# Mutations in an antibody Fv against a bacterial plasmid stabilization system protein

The target is a plasmid stabilization system protein from bacteria.

Target sequence: MKEIIFHPLAQQELDDAIGYYKTQDKAIALEFLNTVESSTNLLTRYPELGLKFRGSVRRLVISKFPYSLLYRLLDGEQIYILAIAHHKQKPNYWRKRK

Starting design, numbered sequentially along each chain: VH: QITLKESGPTLVKPTQTLTLTCTFSGFLLFTDWSVISWIRQPPGKALEWLALIEYNDKKLNNPSLKSRLTVTKDTSKNQVVLTMTNMDPVDTATYYCARAFDKFDFNYWGQGTLVTVSS VL: DIQMTQSPSSLSTSVGDRVTITCRASQGISNKLAWYQQKPGKAPKLLIYEASSLQSGVASRFSGSGSGTDFTFTISSLQPEDVATYFCQQSYSNPATFGQGTKLEIK

Computed backbone of the complex, before any changes:
């Protein structure tokens, strides 16, 4: 199974999104976290599940929430999460992440 | 499906070091909102929180036991390891690993492993 | 450490009865209190978090109330499968601490 690696800014986006939902309802925050965990676990089994989006970057929409996983497949069986992107973010705001 | 399972020795002699391994599946440890804790329960007594470890290797230990506890992780194996030194018969308990949301909301538990400390 | 004191220590009652268990914290903990059910030989199960919020998948006969130092857990109509020990736990400060438990039995 492939290893998951987060870009530091993607990690921050994940933590911020969970914190945001927790201010509304802890149950929603937990549901969001579980859905992200489910999606990333699914990628470890099916790395090409996300649709090709831009260049080497693939996009997997997160069920029930207005977020997508933007990720790249690396050599050595690694999955590199570039962004946990809210759908209202400007297009390509993540493009400088390497 | 989220699961956790404790493994290690079930019998330890006084003064020996206990090493327990928590193997988890169905989630990955990649956010500070989701942590693995060790919790024990002596027979017929209250649960006692022991320690946690976060994604970034940040750790908290119960202050009453901090000199005896070490928690480490191996994310490539989905494992968290508890080491507890200088075991005593009073440390006889069922040891659990648990996933917590927001540090102390223990929403998924392993089945537990009974560790008996006797000569 | 914040001490959690439960009352009663044991309780025996009939199917269909209302069950009430209380938990007192040694200092104010806002609403940072959880209730767990533990059956013999099993791990605890989270029922209530933040004093009154029902965990997903938990039956609606379970409820919680309170804030500050005094908290109440209620089973509105006891069912045979509710035989267990119930614990409160504070999540306000490190270390997390648990009540001694209330053993619930059916007459």
């Amino acid at each position: 199974m492939k290893e998951i690696i987060f870009h530091p800014l993607a990690q921050q986006e994940l933590d911020d999104a969970i914190g945001y939902y927790k201010t509304q309802d802890k149950a929603i925050a937990l549901e969001f976290l579980n859905t992200v965990e489910s999606s990333t676990n699914l990628l470890t089994r099916y790395p090409e599940l996300g649709l090709k989006f831009r260049g080497s970057v693939r996009r997997l929409v997160i069920s029930k929430f207005p977020y997508s996983l933007l990720y790249r497949l690396l050599d050595g069986e690694q999955i590199y999460i570039l962004a946990i992107a809210h759908h209202k973010q400007k297009p390509n705001y993540w493009r400088k992440r390497k | 499906q989220i699961t956790l399972k404790e493994s290690g020795p079930t019998l330890v002699k006084p003064t020996q070091t206990l090493t327990l391994t928590c193997t988890f599946s169905g989630f990955l440890l990649f956010t500070d909102w989701s942590v693995i804790s060790w919790i024990r329960q002596p027979p017929g007594k209250a649960l006692e929180w022991l320690a946690l470890i976060e994604y970034n290797d940040k750790k908290l230990n119960n202050p009453s036991l901090k000199s005896r506890l070490t928690v480490t992780k191996d994310t490539s194996k989905n494992q968290v390891v508890l080491t507890m030194t200088n075991m005593d018969p009073v440390d006889t308990a069922t040891y659990y690993c648990a996933r917590a949301f927001d540090k102390f909301d223990f929403n998924y538990w392993g089945q537990g492993t009974l560790v008996t400390v006797s000569s | 450490d914040i001490q959690m004191t439960q009352s009663p220590s044991s309780l025996s009652t009939s199917v269909g009865d209302r069950v009430t268990i209380t938990c007192r914290a040694s200092q104010g903990i806002s609403n940072k209190l959880a209730w767990y059910q533990q059956k013999p030989g099993k791990a605890p199960k989270l029922l209530i978090y933040e004093a009154s919020s029902l965990q997903s998948g938990v039956a609606s006969r379970f409820s919680g109330s309170g804030s500050g130092t005094d908290f109440t857990f209620t089973i509105s109509s006891l069912q045979p499968e509710d035989v267990a020990t119930y614990f409160c736990q504070q999540s306000y400060s490190n270390p997390a601490t648990f009540g001694q438990g209330t053993k619930l039995e059916i007459k």

All structures and binding effects described here are predicted by computation, and none has been measured.

## VH F30K

In CDR-H1, VH F30 rests against target F6, L14, V36 and E37, and its backbone hydrogen-bonds to target Q11. The lysine variant is inferior by the score, so the starting design remains the incumbent. No reliable pose emerges, but a charged side chain probably suits this largely nonpolar patch poorly.

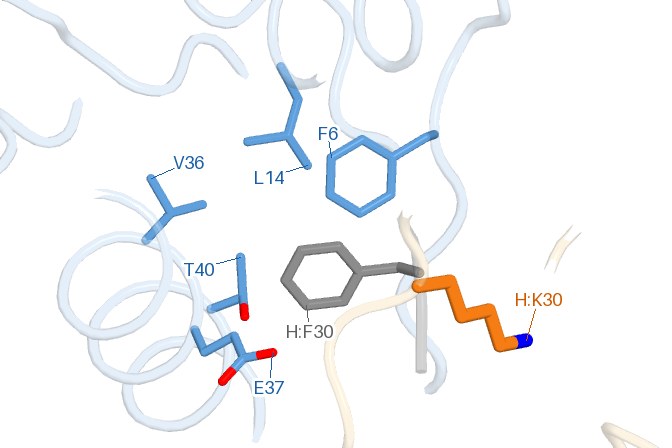
VH F30K beside target F6, L14, V36 and E37, with the old side chain gray, the new one orange and target residues blue. Only one of the repeated predictions is pictured each time, with dashes for its possible hydrogen bonds; only those that persist from model to model count as bonds in the text.

## VH W33I and VH R99E

VH W33 in CDR-H1 covers target D15, I18, G19 and K22 and hydrogen-bonds to the D15 backbone. VH R99 in CDR-H3 hydrogen-bonds to target N34 and forms a salt bridge with E37. This variant comes out behind in the prediction and is dropped. Its placement is uncertain; either the lost ring or an acid facing target E37 could be responsible.

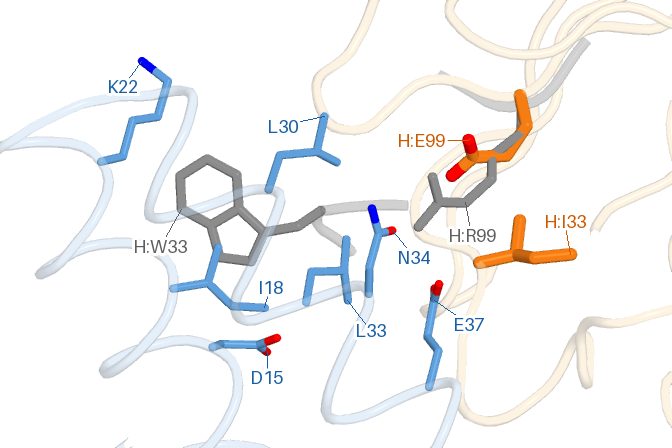
VH W33I and R99E laid onto the incumbent's pose, with target D15, I18, K22, N34 and E37.

## VH D32G

VH D32 in CDR-H1 lies near another acid, target D15. Glycine is superior by the score and enters the incumbent. It only grazes target D15, so the gain likely comes from relieving charge repulsion, perhaps helped by a more flexible backbone.

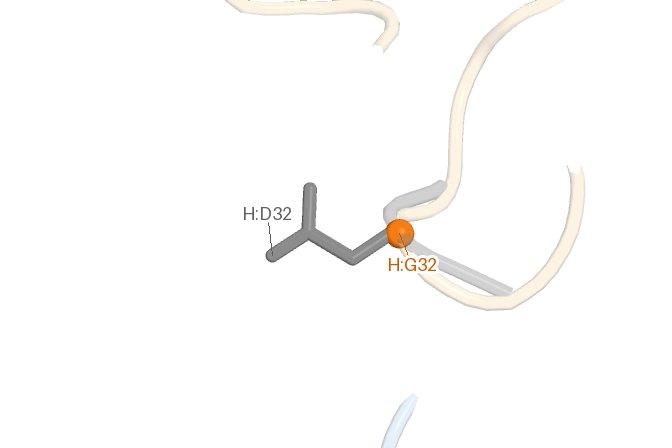
VH D32G, with no target residue near enough to draw.

## VH K103P

VH K103 in CDR-H3 has no persistent contact with the target. With proline, the design comes out far behind in the prediction, and lysine stays. Contacts do not explain this, and the pose is unresolved. Proline may distort the loop that presents neighboring interface residues.

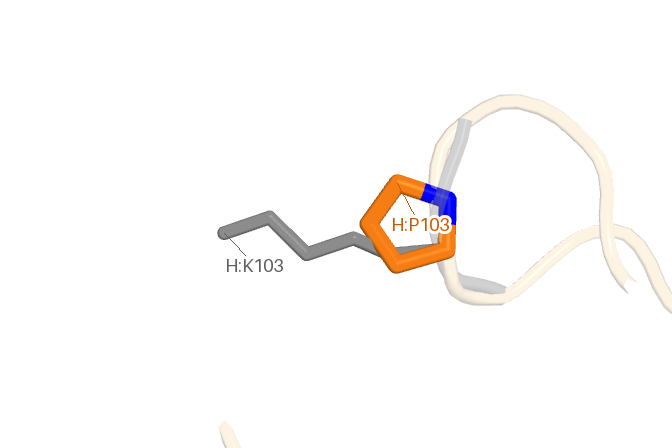
VH K103P, with no target residue within drawing range.

## VH W33N and VH D105Q

VH W33 lies over target D15, I18, G19 and K22, while VH D105 in CDR-H3 forms a salt bridge with target K26. The variant is far inferior by the score and is discarded. It cannot be placed reliably. Losing a broad aromatic surface and losing a charge pair are both plausible costs.

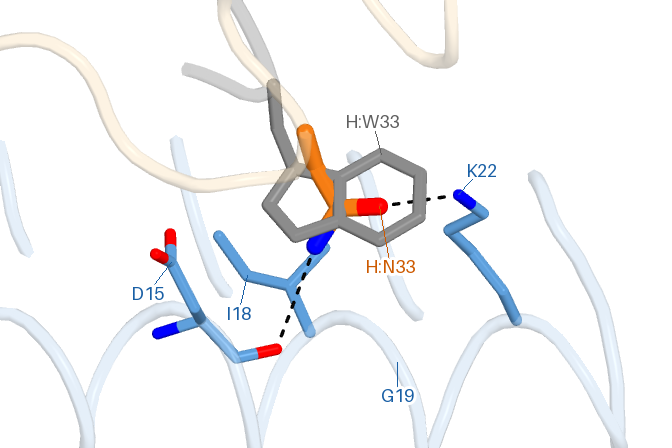
VH W33N with target D15, I18, G19 and K22.

## VH F101Y

VH F101 in CDR-H3 sits among target I18, K22, K26, A29, L30 and L33. The prediction puts tyrosine far behind, so phenylalanine is retained. No dependable pose is available, but the site may lack room or a polar partner for the added hydroxyl.

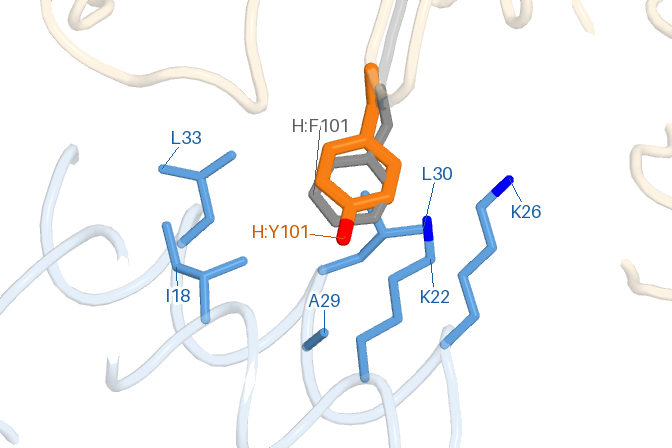
VH F101Y among target I18, K22, K26, A29, L30 and L33.

## VH Y55E

VH Y55 in CDR-H2 leans on target Q11. By the score, glutamate is far inferior, and the incumbent stands. The variant finds no well-defined pose. It likely suffers from losing the ring and bringing negative charge toward the region around target D15.

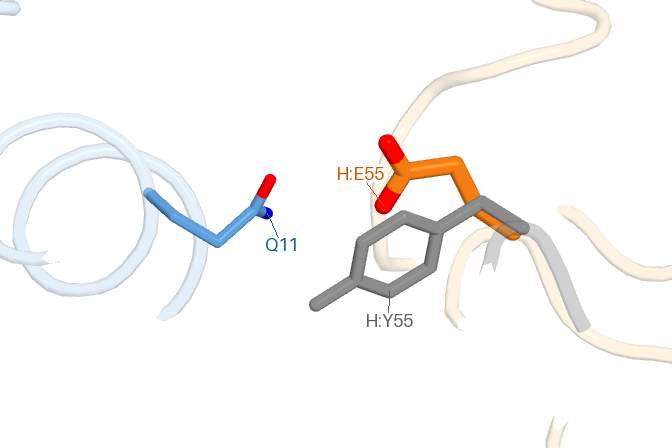
VH Y55E laid onto the incumbent's pose beside target Q11.

## VH F30K and VH T31R

VH F30 contacts target F6, Q11, L14, V36 and E37, and the adjacent VH T31 hydrogen-bonds to target D15 and touches I18. The pair comes out far behind in the prediction and is rejected. The binding geometry is uncertain. Arginine could in principle pair with target D15, but two long cations probably fit poorly against the neighboring nonpolar surface.

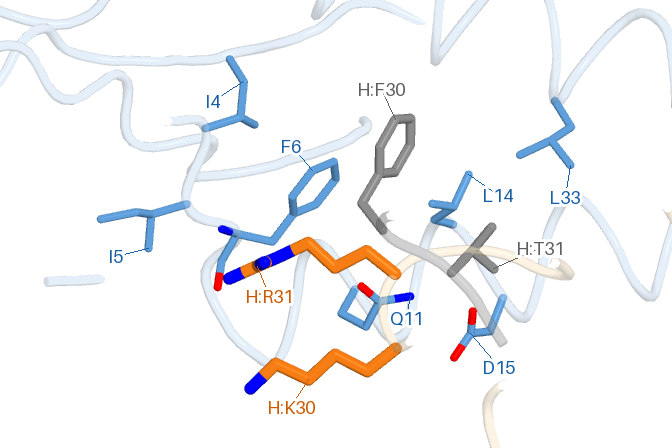
VH F30K and T31R with target F6, Q11, L14 and D15.

## VH W33N and VL E50I

VH W33 spans target D15, I18, G19 and K22, whereas VL E50 in CDR-L2 only brushes target K26 in the incumbent. This variant is far inferior by the score and is set aside. It yields no trustworthy pose. Both variants containing VH W33N fare badly, which suggests the missing ring matters, though neither isolates that mutation.

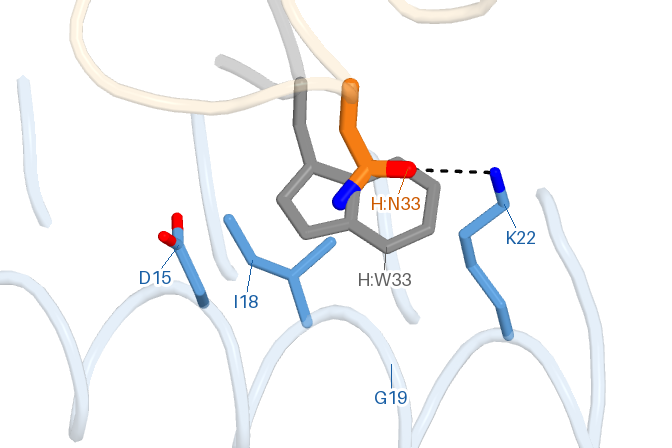
VH W33N facing target D15, I18, G19 and K22.

## VH F30Y and VH N107F

VH F30 lies against target F6, L14, V36 and E37 and bonds to Q11, while VH N107 in CDR-H3 just reaches target L30. The variant is about level in the prediction and is not adopted. VH Y30 keeps only target F6 and L14, and VH F107 settles against target L30. Target K26 gains a salt bridge from VH D102 but loses packing from VH D105. Gains and losses may cancel.

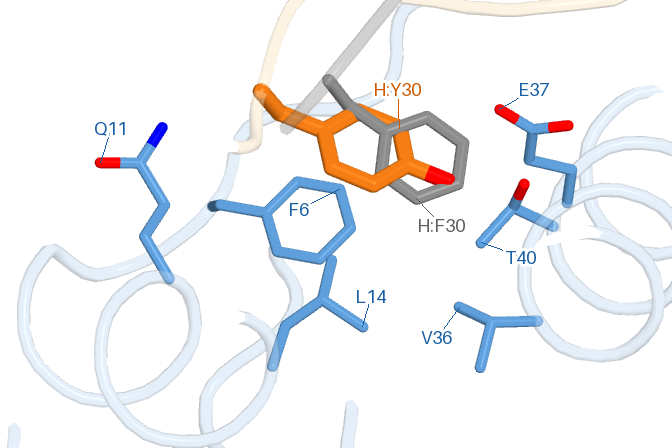
VH F30Y with target F6, Q11, L14, V36 and E37.

## VH L28F and VH W33Y

VH L28 in CDR-H1 skims target I4, E37, T40 and N41, and VH W33 covers target D15, I18, G19 and K22. Together the mutations come out ahead in the prediction, and both are carried forward.

VH F28 now rests on target I4 and N41. VH Y33 stays against target D15 and I18, without the hydrogen bond that tryptophan makes. VH D102 replaces VH D105 in packing against target K26 and adds a salt bridge, and VL K32 is no longer close to target K22. Fuller packing at VH 28 with a ring preserved at VH 33 may explain the gain, but this variant does not separate them.

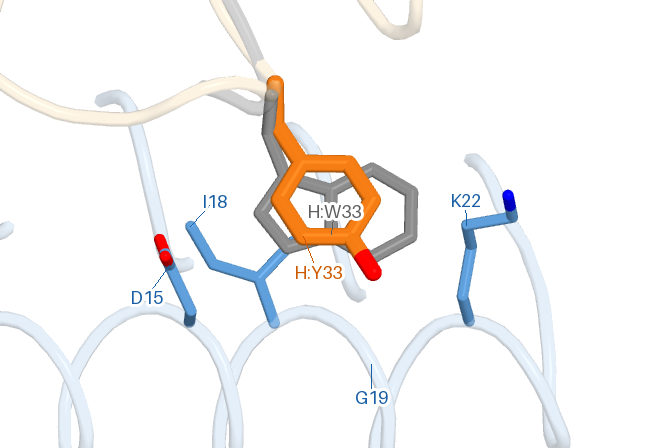
VH W33Y against target D15, I18, G19 and K22.

## VH N107M and VL Y49K

VH N107 makes marginal contact with target L30, and the framework residue VL Y49 lies along target K26. The score is essentially unchanged, and neither mutation is kept. VH M107 packs against target L30, while VL K49 leaves target K26 and only grazes L30. One contact is apparently traded for another.

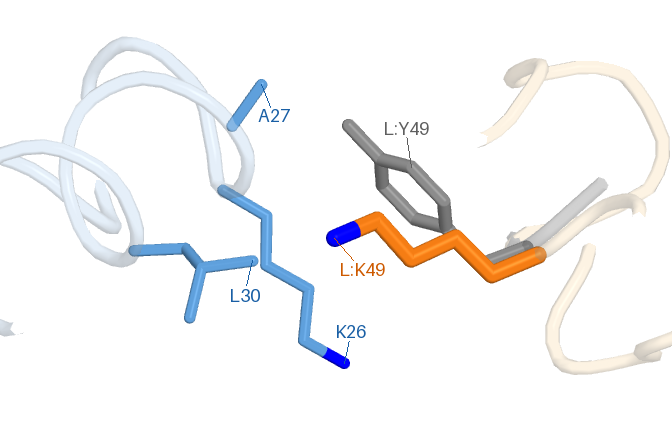
VL Y49K near target K26, A27 and L30.

## VH D105T

VH D105 forms a salt bridge with target K26. Threonine comes out about even in the prediction, so aspartate remains. VH T105 hydrogen-bonds to the same lysine, and VH F28 loses its packing with target N41. A neutral polar partner seems sufficient here, perhaps because other binder acids lie near target K26.

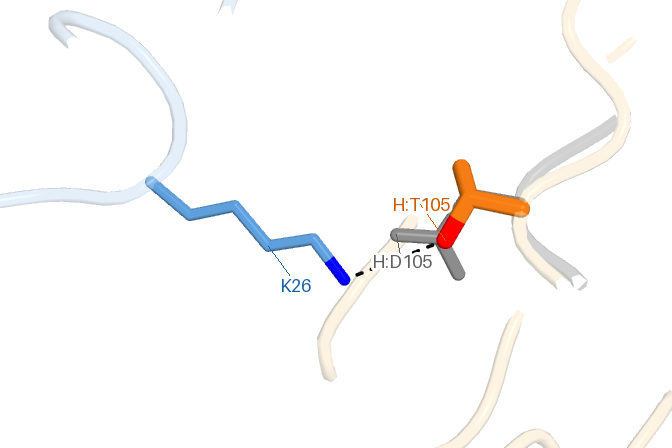
VH D105T beside target K26.

## VH S34V

VH S34 in CDR-H1 lightly touches target L33 and E37. Valine is superior by the score, making this variant the incumbent. VH V34 packs against target L33, and the VH G26 backbone gains a hydrogen bond to target N41. Packing is lost between VH F28 and target N41, VH F30 and target E37, and VH F101 and target A29. Matching a leucine with a nonpolar neighbor likely helps outweigh these losses.

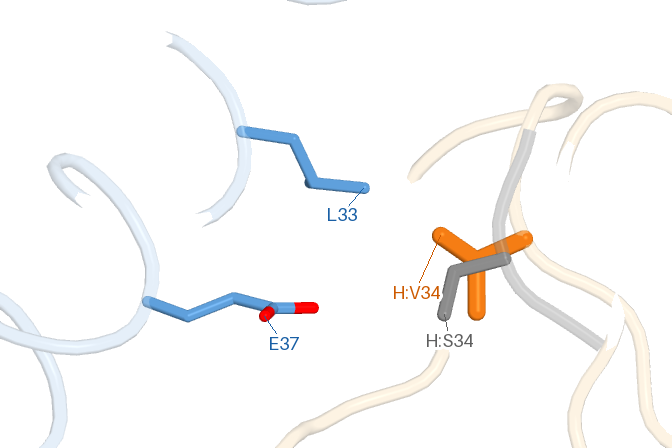
VH S34V with target L33 and E37.

## VH D102E

VH D102 in CDR-H3 lies against target K22 and forms a salt bridge with it. Glutamate is roughly equivalent by the score and is not retained. The longer acid keeps these contacts and also pairs with target K26. That bridge may add little because the lysine already has acidic partners.

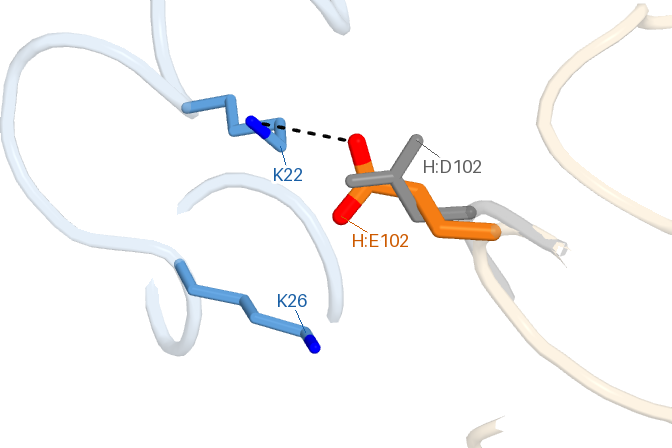
VH D102E with target K22 and K26.

## VH F28L and VH D105E

VH F28 rests on target I4 and T44, and VH D105 pairs with target K26. In the prediction this variant falls behind, leaving the incumbent in place. VH L28 holds target I4 but not T44, while VH E105 preserves the salt bridge. VH F30 and F101 gain packing with target E37 and K22, respectively. The smaller side chain at VH 28 is a plausible cause, although the longer acid may contribute.

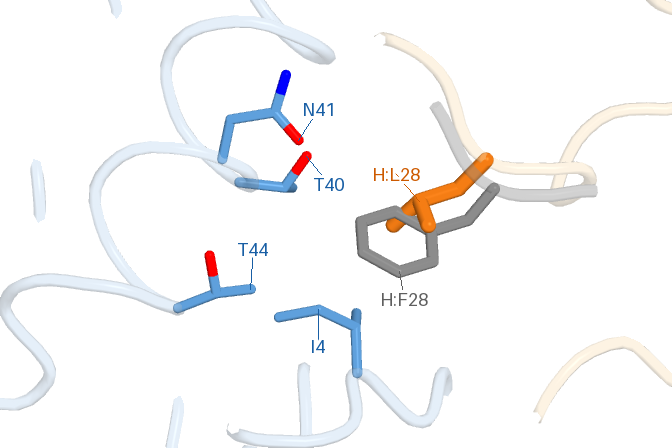
VH F28L with target I4, T40, N41 and T44.

## VH T31S and VH N107F

VH T31 touches target L14 and I18 and hydrogen-bonds to D15, while VH N107 scarcely meets target L30. The combination is superior by the score and becomes the incumbent. VH S31 keeps the hydrogen bond but gives up the packing, VH F107 lies against target L30, and VL K32 now sits near the like-charged target K26.

Covering target L30 may help. However, the earlier variants with phenylalanine or methionine at VH 107 make that contact and only draw level, so neither mutation can take sole credit.

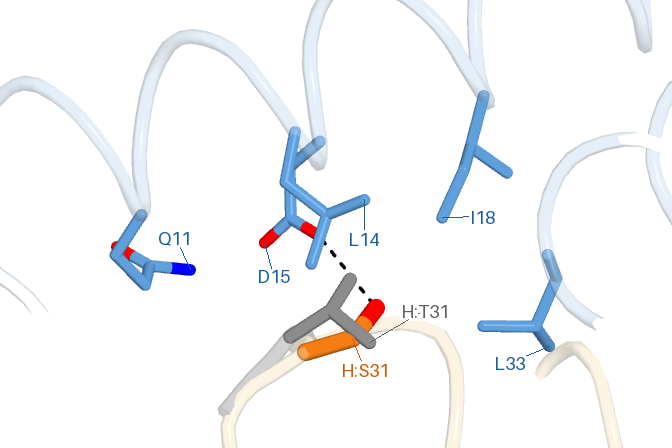
VH T31S with target Q11, L14, D15 and I18.

## VH Y33G

VH Y33 lies across target D15, I18 and G19. Glycine comes out far behind in the prediction, and tyrosine stays. VH G33 retains only faint contact with target D15. VH Y55 shifts its hydrogen bond from target Q11 to D15, and VH S31 and F101 pick up target L14 and A29, respectively. These adjustments apparently cannot replace a ring lying over the helix.

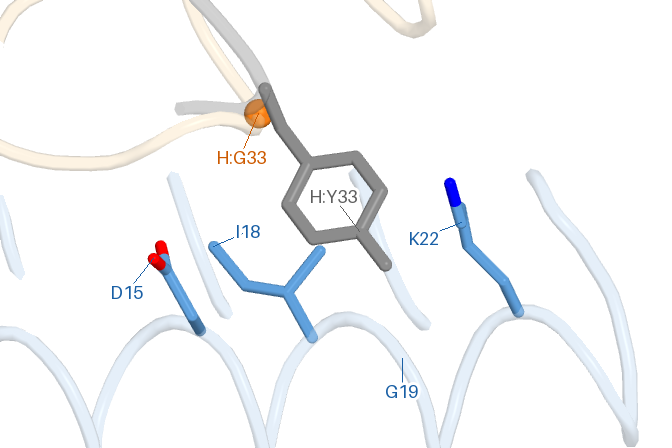
VH Y33G with target D15, I18, G19 and K22.

## VH L28F, T31S, D32G, W33Y, S34V and N107F combined

The best design overall carries these mutations and an unchanged VL. It is far superior to the starting design by the score, and its interface is predicted with confidence.

Final design: VH: QITLKESGPTLVKPTQTLTLTCTFSGFFLFSGYVVISWIRQPPGKALEWLALIEYNDKKLNNPSLKSRLTVTKDTSKNQVVLTMTNMDPVDTATYYCARAFDKFDFFYWGQGTLVTVSS VL: DIQMTQSPSSLSTSVGDRVTITCRASQGISNKLAWYQQKPGKAPKLLIYEASSLQSGVASRFSGSGSGTDFTFTISSLQPEDVATYFCQQSYSNPATFGQGTKLEIK

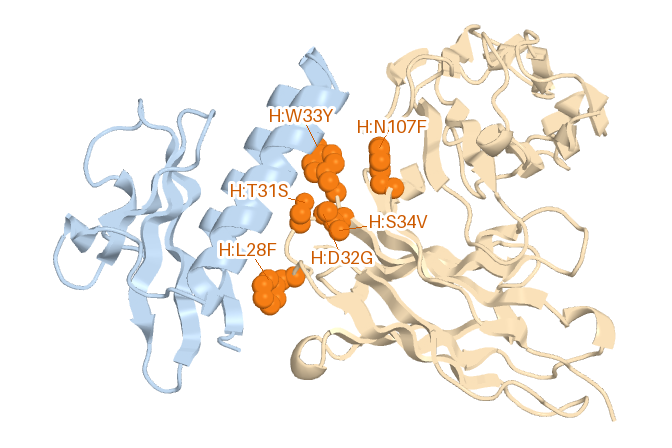
The whole final complex, with the target pale blue, the binder pale orange and side chains that differ from the start as orange spheres.

## What the predictions favor against this target

The predictions favor nonpolar coverage of the target's helices and adjoining strand, mainly by CDR-H1 and CDR-H3. Phenylalanine suits VH 101, near target I18, L30 and L33. Aromatic rings also suit VH 30 on target F6 and L14, VH 33 on target D15, I18 and G19, and VH 55 on target Q11. Valine is favored at VH 34 and glycine at VH 32. Phenylalanines at VH 28 and 107 and serine at VH 31 are supported only through paired mutations.

Around this core, the modelled interface matches charges: VH R99 with target E37, VH D102 with target K22, and VH D105 and VL E50 with target K26. Glutamate at VH 102 and threonine at VH 105 are tolerated without benefit.

The predictions disfavor acids at VH 32 and 55, lysine at VH 30, loss of the ring at VH 33, a ring hydroxyl at VH 101 and proline at VH 103.